Editing an antibody Fv against the ribonuclease P protein component

An asparagine in a loop of the target, the ribonuclease P protein component from Candidatus Wolfebacteria, meets both chains of the starting antibody Fv. Every structure and outcome here comes from prediction, and no binding has been measured.

Target: MLQKFFRLPIQEWMKDKKSKTIAIKGNFFIVRKRENGKNFSRFGVLASAKVFRGAVKRNRIKRKIFEAIRVSGLCQIPGKDILISVLPVAAGLPEEKIMESLPIILEKI

Starting Fv: VH: EVQLQQSGPELVKPGASVKISCKASGYTFKKHRMHWVKQSHGKSLEWVGYTFASYNKTGYNQKFKSKATLTLDNSSRTAYMELRSLTSEDSAVYYCVRSDFDDDGITALYWGQGTTLTVSS VL: DIKMTQSPSSMYASLGERVTITCKASQGIENVLSWFQQKPGKSPKTLIYRADKLEDGVPSRFSGSGSGQDYSLTISSLEYEDMGIYYCLQGFATPMTFGAGTKLELK

Predicted structure:
Amino acid sequence: MLQKFFRLPIQEWMKDKKSKTIAIKGNFFIVRKRENGKNFSRFGVLASAKVFRGAVKRNRIKRKIFEAIRVSGLCQIPGKDILISVLPVAAGLPEEKIMESLPIILEKI
Amino acid sequence: EVQLQQSGPELVKPGASVKISCKASGYTFKKHRMHWVKQSHGKSLEWVGYTFASYNKTGYNQKFKSKATLTLDNSSRTAYMELRSLTSEDSAVYYCVRSDFDDDGITALYWGQGTTLTVSS
Amino acid sequence: DIKMTQSPSSMYASLGERVTITCKASQGIENVLSWFQQKPGKSPKTLIYRADKLEDGVPSRFSGSGSGQDYSLTISSLEYEDMGIYYCLQGFATPMTFGAGTKLELK
Repeated sequence: MLQKFFRLPIQEWMKDKKSKTIAIKGNFFIVRKRENGKNFSRFGVLASAKVFRGAVKRNRIKRKIFEAIRVSGLCQIPGKDILISVLPVAAGLPEEKIMESLPIILEKI
Repeated sequence: EVQLQQSGPELVKPGASVKISCKASGYTFKKHRMHWVKQSHGKSLEWVGYTFASYNKTGYNQKFKSKATLTLDNSSRTAYMELRSLTSEDSAVYYCVRSDFDDDGITALYWGQGTTLTVSS
Repeated sequence: DIKMTQSPSSMYASLGERVTITCKASQGIENVLSWFQQKPGKSPKTLIYRADKLEDGVPSRFSGSGSGQDYSLTISSLEYEDMGIYYCLQGFATPMTFGAGTKLELK
């Protein structure tokens, strides 16, 4: 599980209207990145109720995404605040199929 | 045991280039950032930049962006720093430094033995 | 760039004395601060990481404290082998930056 130090404060992200944001779209994810000036990267995950109707399922997919990020060592890449959103096209798909596409989009960060 | 073995001392003329190596042994080379640090006259320390093999990332302190080129060879577990257009201001001890990373952030730094560069006219 | 202001630049202390060295960052660095020691003719040795974590193999007389912009390294009882130059390093922002060092000498 990715520790809080490396988690993006999403509320602060949403309030910031000035920072340049670059979006990378994959099959089941959109990844938005901003420069943060830090010697490491931070990650946030959005999984809406429209994609995952149960809170248990939403929390489970978030944990799996954060664990993949932790194991990958991507937080060691300096300078990026990264927001990962699960796209609506993923609704109703098995978690395994959604997770198979994650490494591909993470390589583009 | 983590060990960083740097190439030996260099004596070079102004205007030349030099390439310093840092060979890592121990754990997985590609999962850790390798940094380079300049120590001038045994006192001031400056971060030059880093390499990160897992994601083929390299970054530089802006001060050194036109001076240094950082590369790595994953198969030989060796990091390299090339310094070009040498002047006497480049005379220093240069260290490679491996940073470790745990669940709570950056942990210990492991330092190479240093490479002394002397640029003499 | 984050400026690290280290104090004092040098100091004299007696064996057994409690020694405190400080670093002030020009902005908050969220405890991403290391302390290391360099003895004459040797490469640096890390003592403390993340402000207050003792590196394996480092004597327990060394400790670190602080938060935000203000950090300290303490040696609870100075030993002869503790002479050398001590540096702080912030790893929070790019570029990483060092304090100017504190030379610790026997009285």

HC and LC mark the binder's heavy and light chains, each numbered sequentially; unmarked residues are the target's. The asparagine is Asn39, and the site also includes Phe5, Phe6 and much of Arg70 to Pro78. Each variant is made from, and compared with, the baseline, the best design so far.

Variant 1 combines HC Arg33Thr and LC Val32Ser. The arginine hydrogen-bonds to Asn39 and the Gln76 backbone, and the valine rests against Phe5. Predicted affinity is lower. Threonine keeps only a backbone hydrogen bond with Gln76, and serine has no lasting contact. Shorter reach, lost hydrophobic packing or both may be responsible.

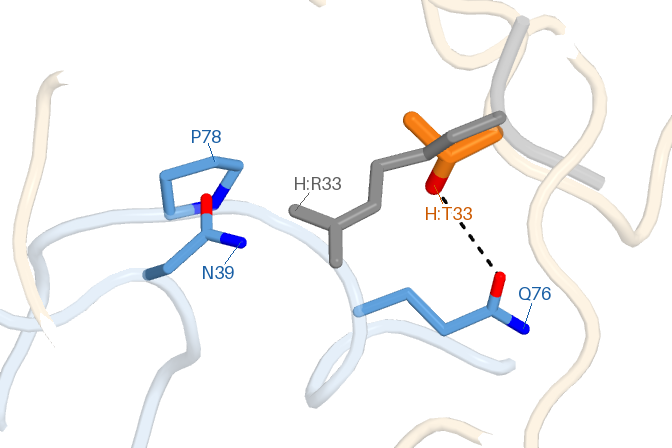
HC Arg33Thr, with the old side chain gray, the new one orange, and target Asn39, Gln76 and Pro78 blue. These views use one predicted model apiece and draw its polar contacts as dashes; only those that persist from model to model count as bonds in the text.

Variant 2 pairs HC Arg33Tyr with HC Tyr55Phe. The arginine bridges Asn39 and Gln76, while HC Tyr55 hydrogen-bonds to the Ser72 backbone and lies against Ser72, Leu74 and Ile77. The predicted loss is large. No reliable pose emerges, so contacts cannot explain it.

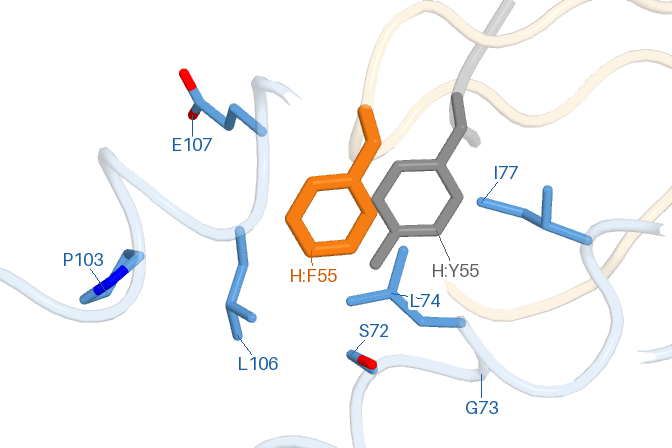
HC Tyr55Phe beside target Ser72, Leu74 and Ile77.

Variant 3 carries HC Tyr50Arg and HC Phe52Pro, replacing rings that touch Pro78 and the Gln76–Ile77 pair, respectively. Predicted affinity is far lower, and the Fv cannot be placed confidently. Proline may distort CDR-H2, though losing either ring could also matter.

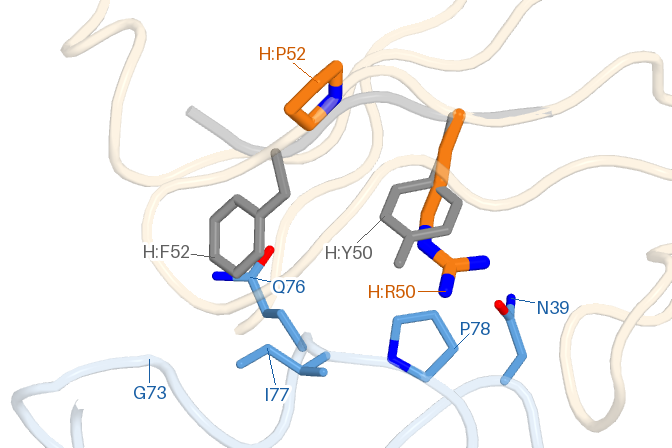
HC Phe52Pro and HC Tyr50Arg, laid onto the earlier design's pose near target Gln76, Ile77 and Pro78.

Variant 4 makes HC Asp104Asn and LC Glu30Leu. The aspartate grazes Gln3, Phe5 and Phe6, and the glutamate brushes Phe5. The predicted effect is strongly negative, with no dependable pose. Such faint contacts do not explain it; removing two negative charges may weaken attraction to this basic target.

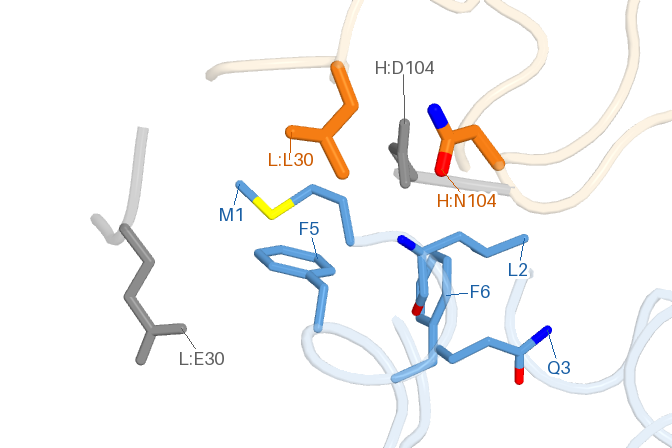
HC Asp104Asn and LC Glu30Leu near target Gln3, Phe5 and Phe6.

Variant 5 joins HC Phe52His to LC Phe92Glu. The first phenylalanine contacts Gln76 and Ile77; the second contacts Lys38 and Phe40 and pairs backbones with Asn39. A large predicted loss follows. Histidine hydrogen-bonds to Gln76 and glutamate forms a salt bridge with Lys38, but these polar links probably fail to repay the lost nonpolar packing.

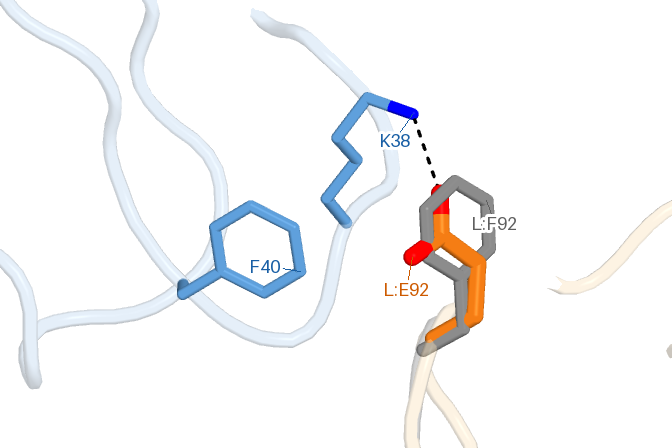
LC Phe92Glu with target Lys38 and Phe40.

Variant 6 introduces LC Phe92Tyr, at the ring against Lys38 and Phe40, and LC Met96Gln, where methionine touches Asn39. This is a predicted gain, and both edits enter the baseline. Each keeps its packing and adds a hydrogen bond, tyrosine to Lys38 and glutamine to Asn39, so either may help. The Arg70 salt bridge also passes from HC Asp103 to HC Asp104.

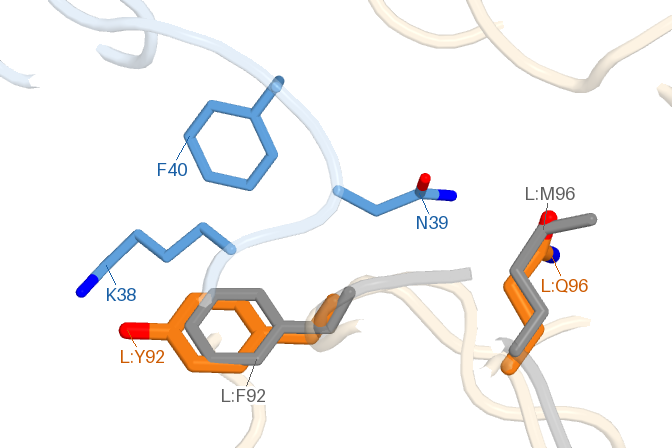
LC Phe92Tyr and LC Met96Gln with target Lys38, Asn39 and Phe40.

Variant 7 tests HC Tyr55Glu and HC Asp104Tyr. The old tyrosine covers Ser72, Leu74 and Ile77, and the aspartate pairs with Arg70. The predicted effect is negative. Glutamate retains only Ile77, the new tyrosine meets Gln3, and HC Asp103 takes over Arg70. A charge probably suits the Leu74–Ile77 patch poorly, and hydrogen bonds to Gln76 also disappear.

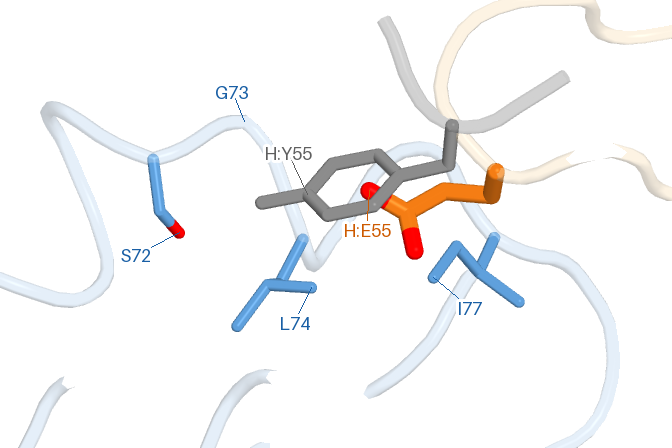
HC Tyr55Glu beside target Ser72, Leu74 and Ile77.

Variant 8 combines HC Tyr55Leu, on that same patch, with HC Asp102Thr, where aspartate skims Phe6 and Gln76. Predicted affinity falls. Leucine holds Leu74 and Ile77 but loses Ser72, threonine only grazes Phe6, and HC Phe52 leaves Ile77. Looser packing or the missing negative charge could account for it.

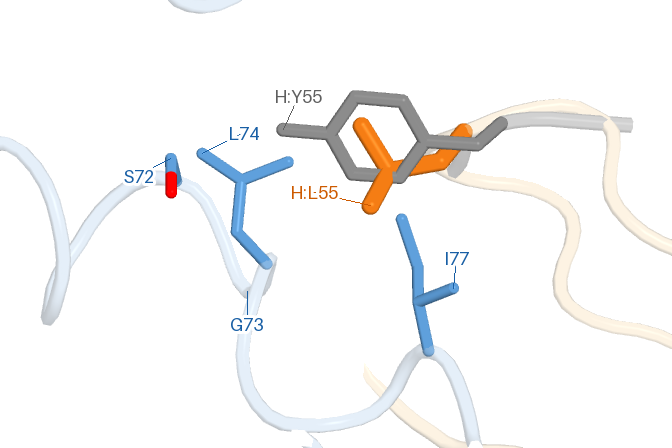
HC Tyr55Leu near target Ser72, Leu74 and Ile77.

Variant 9 brings HC Ser54Arg and LC Ala93Tyr. The serine has no stable contact, and the alanine lightly touches Gly37, Lys38 and Asn39. Predicted affinity is higher, and both edits are carried forward. Arginine hydrogen-bonds to the Val71 and Ser72 backbones, while tyrosine lies against Lys38. Longer side chains plausibly extend the interface, although HC Arg33 and LC Tyr92 lose their hydrogen bonds to Gln76 and Lys38, respectively.

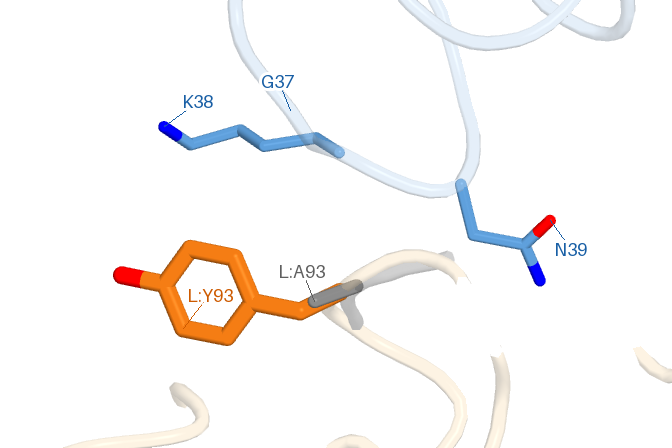
LC Ala93Tyr with target Gly37, Lys38 and Asn39.

Variant 10 makes HC Phe101Val and LC Gln96Ile. In this baseline the phenylalanine contacts Phe5, Asn39 and Phe40, and the glutamine rests on Asn39. The predicted effect is neutral, so the baseline stays. Valine finds Phe6 and isoleucine still touches Asn39, suggesting that other nonpolar packing can serve here.

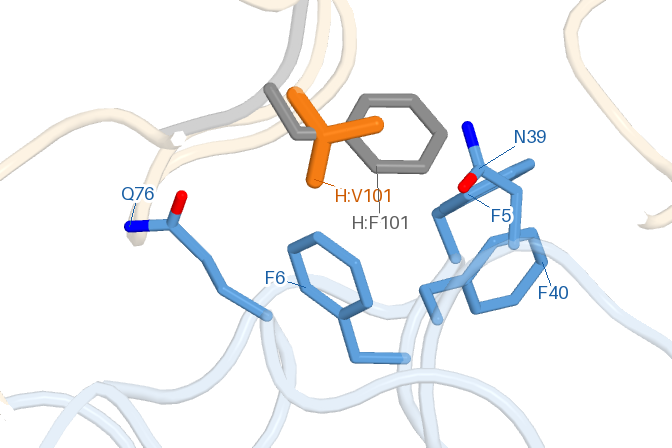
HC Phe101Val among target Phe5, Phe6, Asn39 and Phe40.

Variant 11 pairs HC Tyr55Met with HC Phe101Val, removing the rings on the Leu74 and Phe5 patches. Predicted affinity is essentially unchanged. Methionine keeps Leu74 and Ile77, and valine again meets Phe6. The tyrosine's bond to Ser72 seems dispensable, at least with HC Arg54 present.

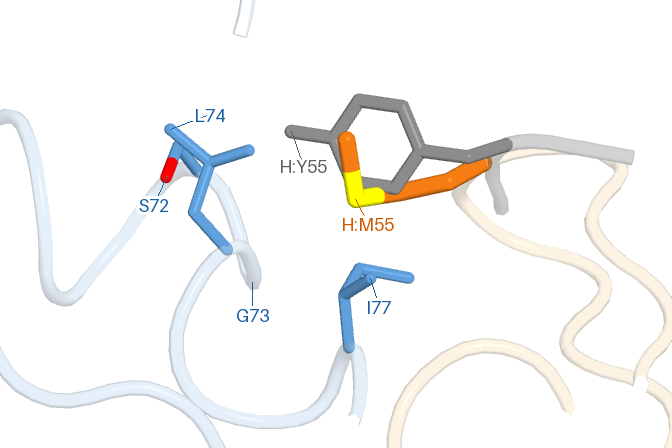
HC Tyr55Met beside target Ser72, Leu74 and Ile77.

Variant 12 carries HC Ala108Leu and LC Gly91Ser. The alanine makes no persistent contact, and the glycine has a backbone hydrogen bond with Asn39. There is no clear predicted gain or loss. Leucine stays off the target, and serine keeps the bond, which presumably needs no particular side chain.

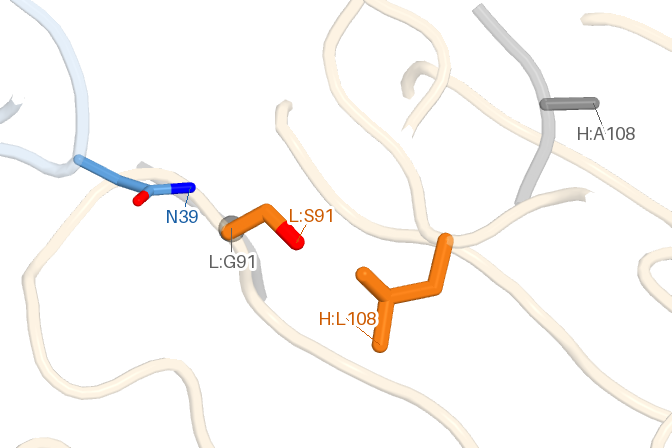
LC Gly91Ser and HC Ala108Leu with target Asn39.

Variant 13 tests HC Phe52Val and LC Tyr92Ile. The phenylalanine touches Gln76 and Ile77; the tyrosine touches Phe5, Lys38 and Phe40. Predicted affinity drops sharply. Packing shrinks to Gln76 for valine and Phe40 for isoleucine, though the backbone bond with Asn39 survives. These branched side chains probably cannot span what the rings cover.

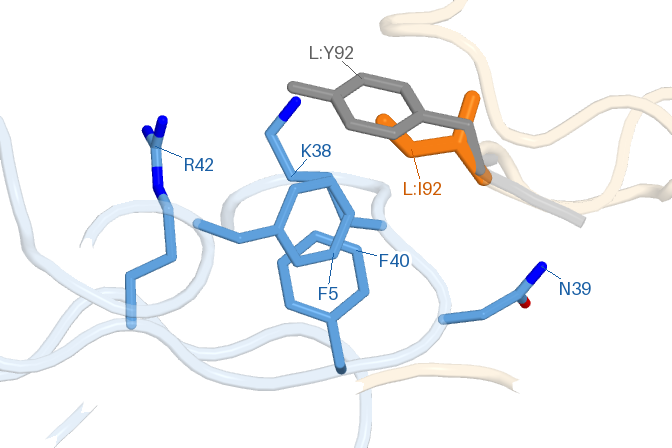
LC Tyr92Ile among target Phe5, Lys38, Asn39 and Phe40.

Variant 14 combines HC Phe52Gln, at the ring on Gln76 and Ile77, with LC Gly91His, at a backbone link to Asn39. The result is a predicted loss. Glutamine hydrogen-bonds to Gln76 but gives up the packing. Histidine keeps the backbone link, while LC Gln96 loses Asn39. The missing ring, crowding by histidine or both may contribute.

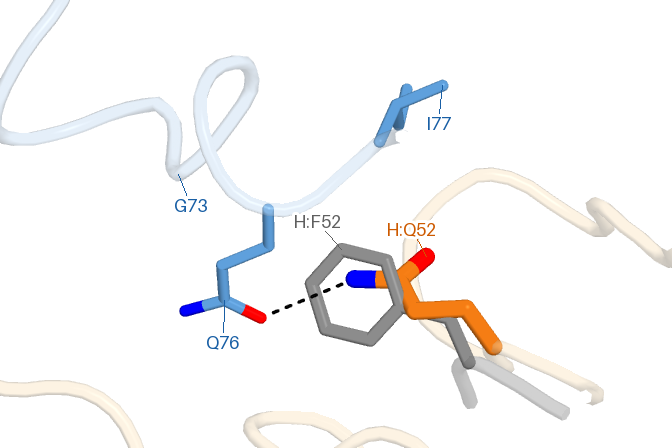
HC Phe52Gln near target Gly73, Gln76 and Ile77.

Variant 15 makes HC Thr107Leu, at a position without steady contact, and LC Tyr93Ala, removing the ring on Lys38. Predicted affinity holds about level, and the baseline stands. Leucine grazes Asn39, alanine brushes Gly37 to Asn39, and HC Asp103 regains Arg70. This hints that HC Arg54 supplies much of variant 9's predicted gain, though compensation here remains possible.

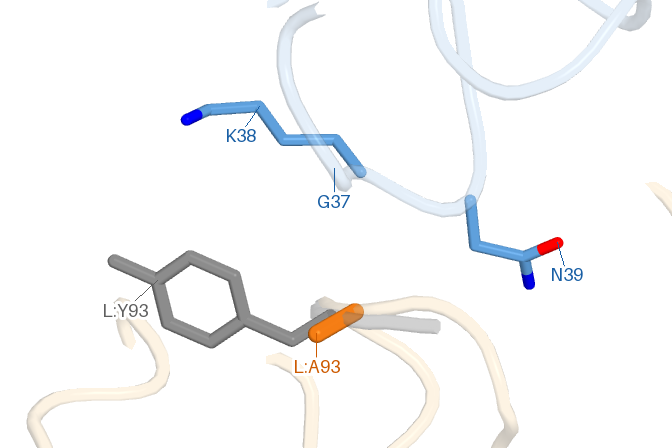
LC Tyr93Ala with target Gly37, Lys38 and Asn39.

Variant 16 joins HC Arg33Ser to LC Tyr92Thr. The arginine hydrogen-bonds to Asn39 and the Gln76 backbone, and the tyrosine spans Phe5, Lys38 and Phe40. The predicted loss is large. Serine keeps only a backbone bond with Gln76; threonine keeps Phe40 and the backbone pairing with Asn39. Both are probably too short to bridge separate parts of the site.

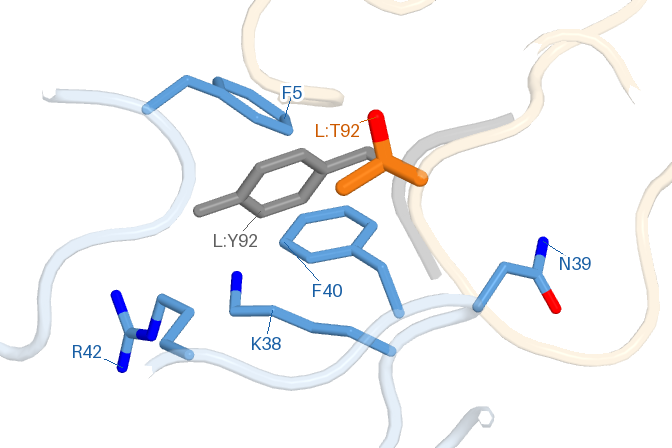
LC Tyr92Thr among target Phe5, Lys38, Asn39 and Phe40.

The best design is variant 9, carrying HC Ser54Arg, LC Phe92Tyr, LC Ala93Tyr and LC Met96Gln. Its predicted affinity is far higher than the start's, and its interface is modelled with confidence.

Final Fv: VH: EVQLQQSGPELVKPGASVKISCKASGYTFKKHRMHWVKQSHGKSLEWVGYTFARYNKTGYNQKFKSKATLTLDNSSRTAYMELRSLTSEDSAVYYCVRSDFDDDGITALYWGQGTTLTVSS VL: DIKMTQSPSSMYASLGERVTITCKASQGIENVLSWFQQKPGKSPKTLIYRADKLEDGVPSRFSGSGSGQDYSLTISSLEYEDMGIYYCLQGYYTPQTFGAGTKLELK

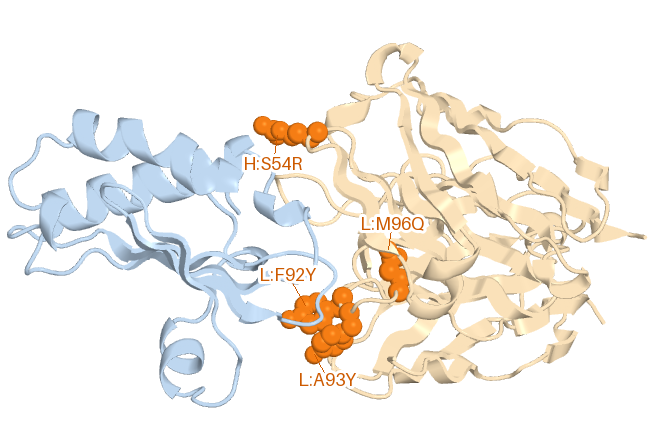
The final complex, with the target pale blue, the binder pale orange and side chains that differ from the start as orange spheres.

The predictions favor a binder that holds both the Asn39 loop and the Val71 to Pro78 stretch. At the loop, they favor a long hydrogen-bond donor at HC 33, an aromatic ring at LC 92, and backbone bonds from LC 91, 92 and 94. Along the stretch, they favor rings at HC 50 and 52, arginine at HC 54 reaching the target backbone, and tyrosine or methionine at HC 55. Aliphatic replacements appear tolerated at HC 101 and LC 96. The predictions disfavor shortening HC Arg33, trading the HC 52 or LC 92 rings for polar or smaller side chains, and stripping acidic residues from the interface edge. Because every variant pairs two edits, these single-position preferences remain inferences.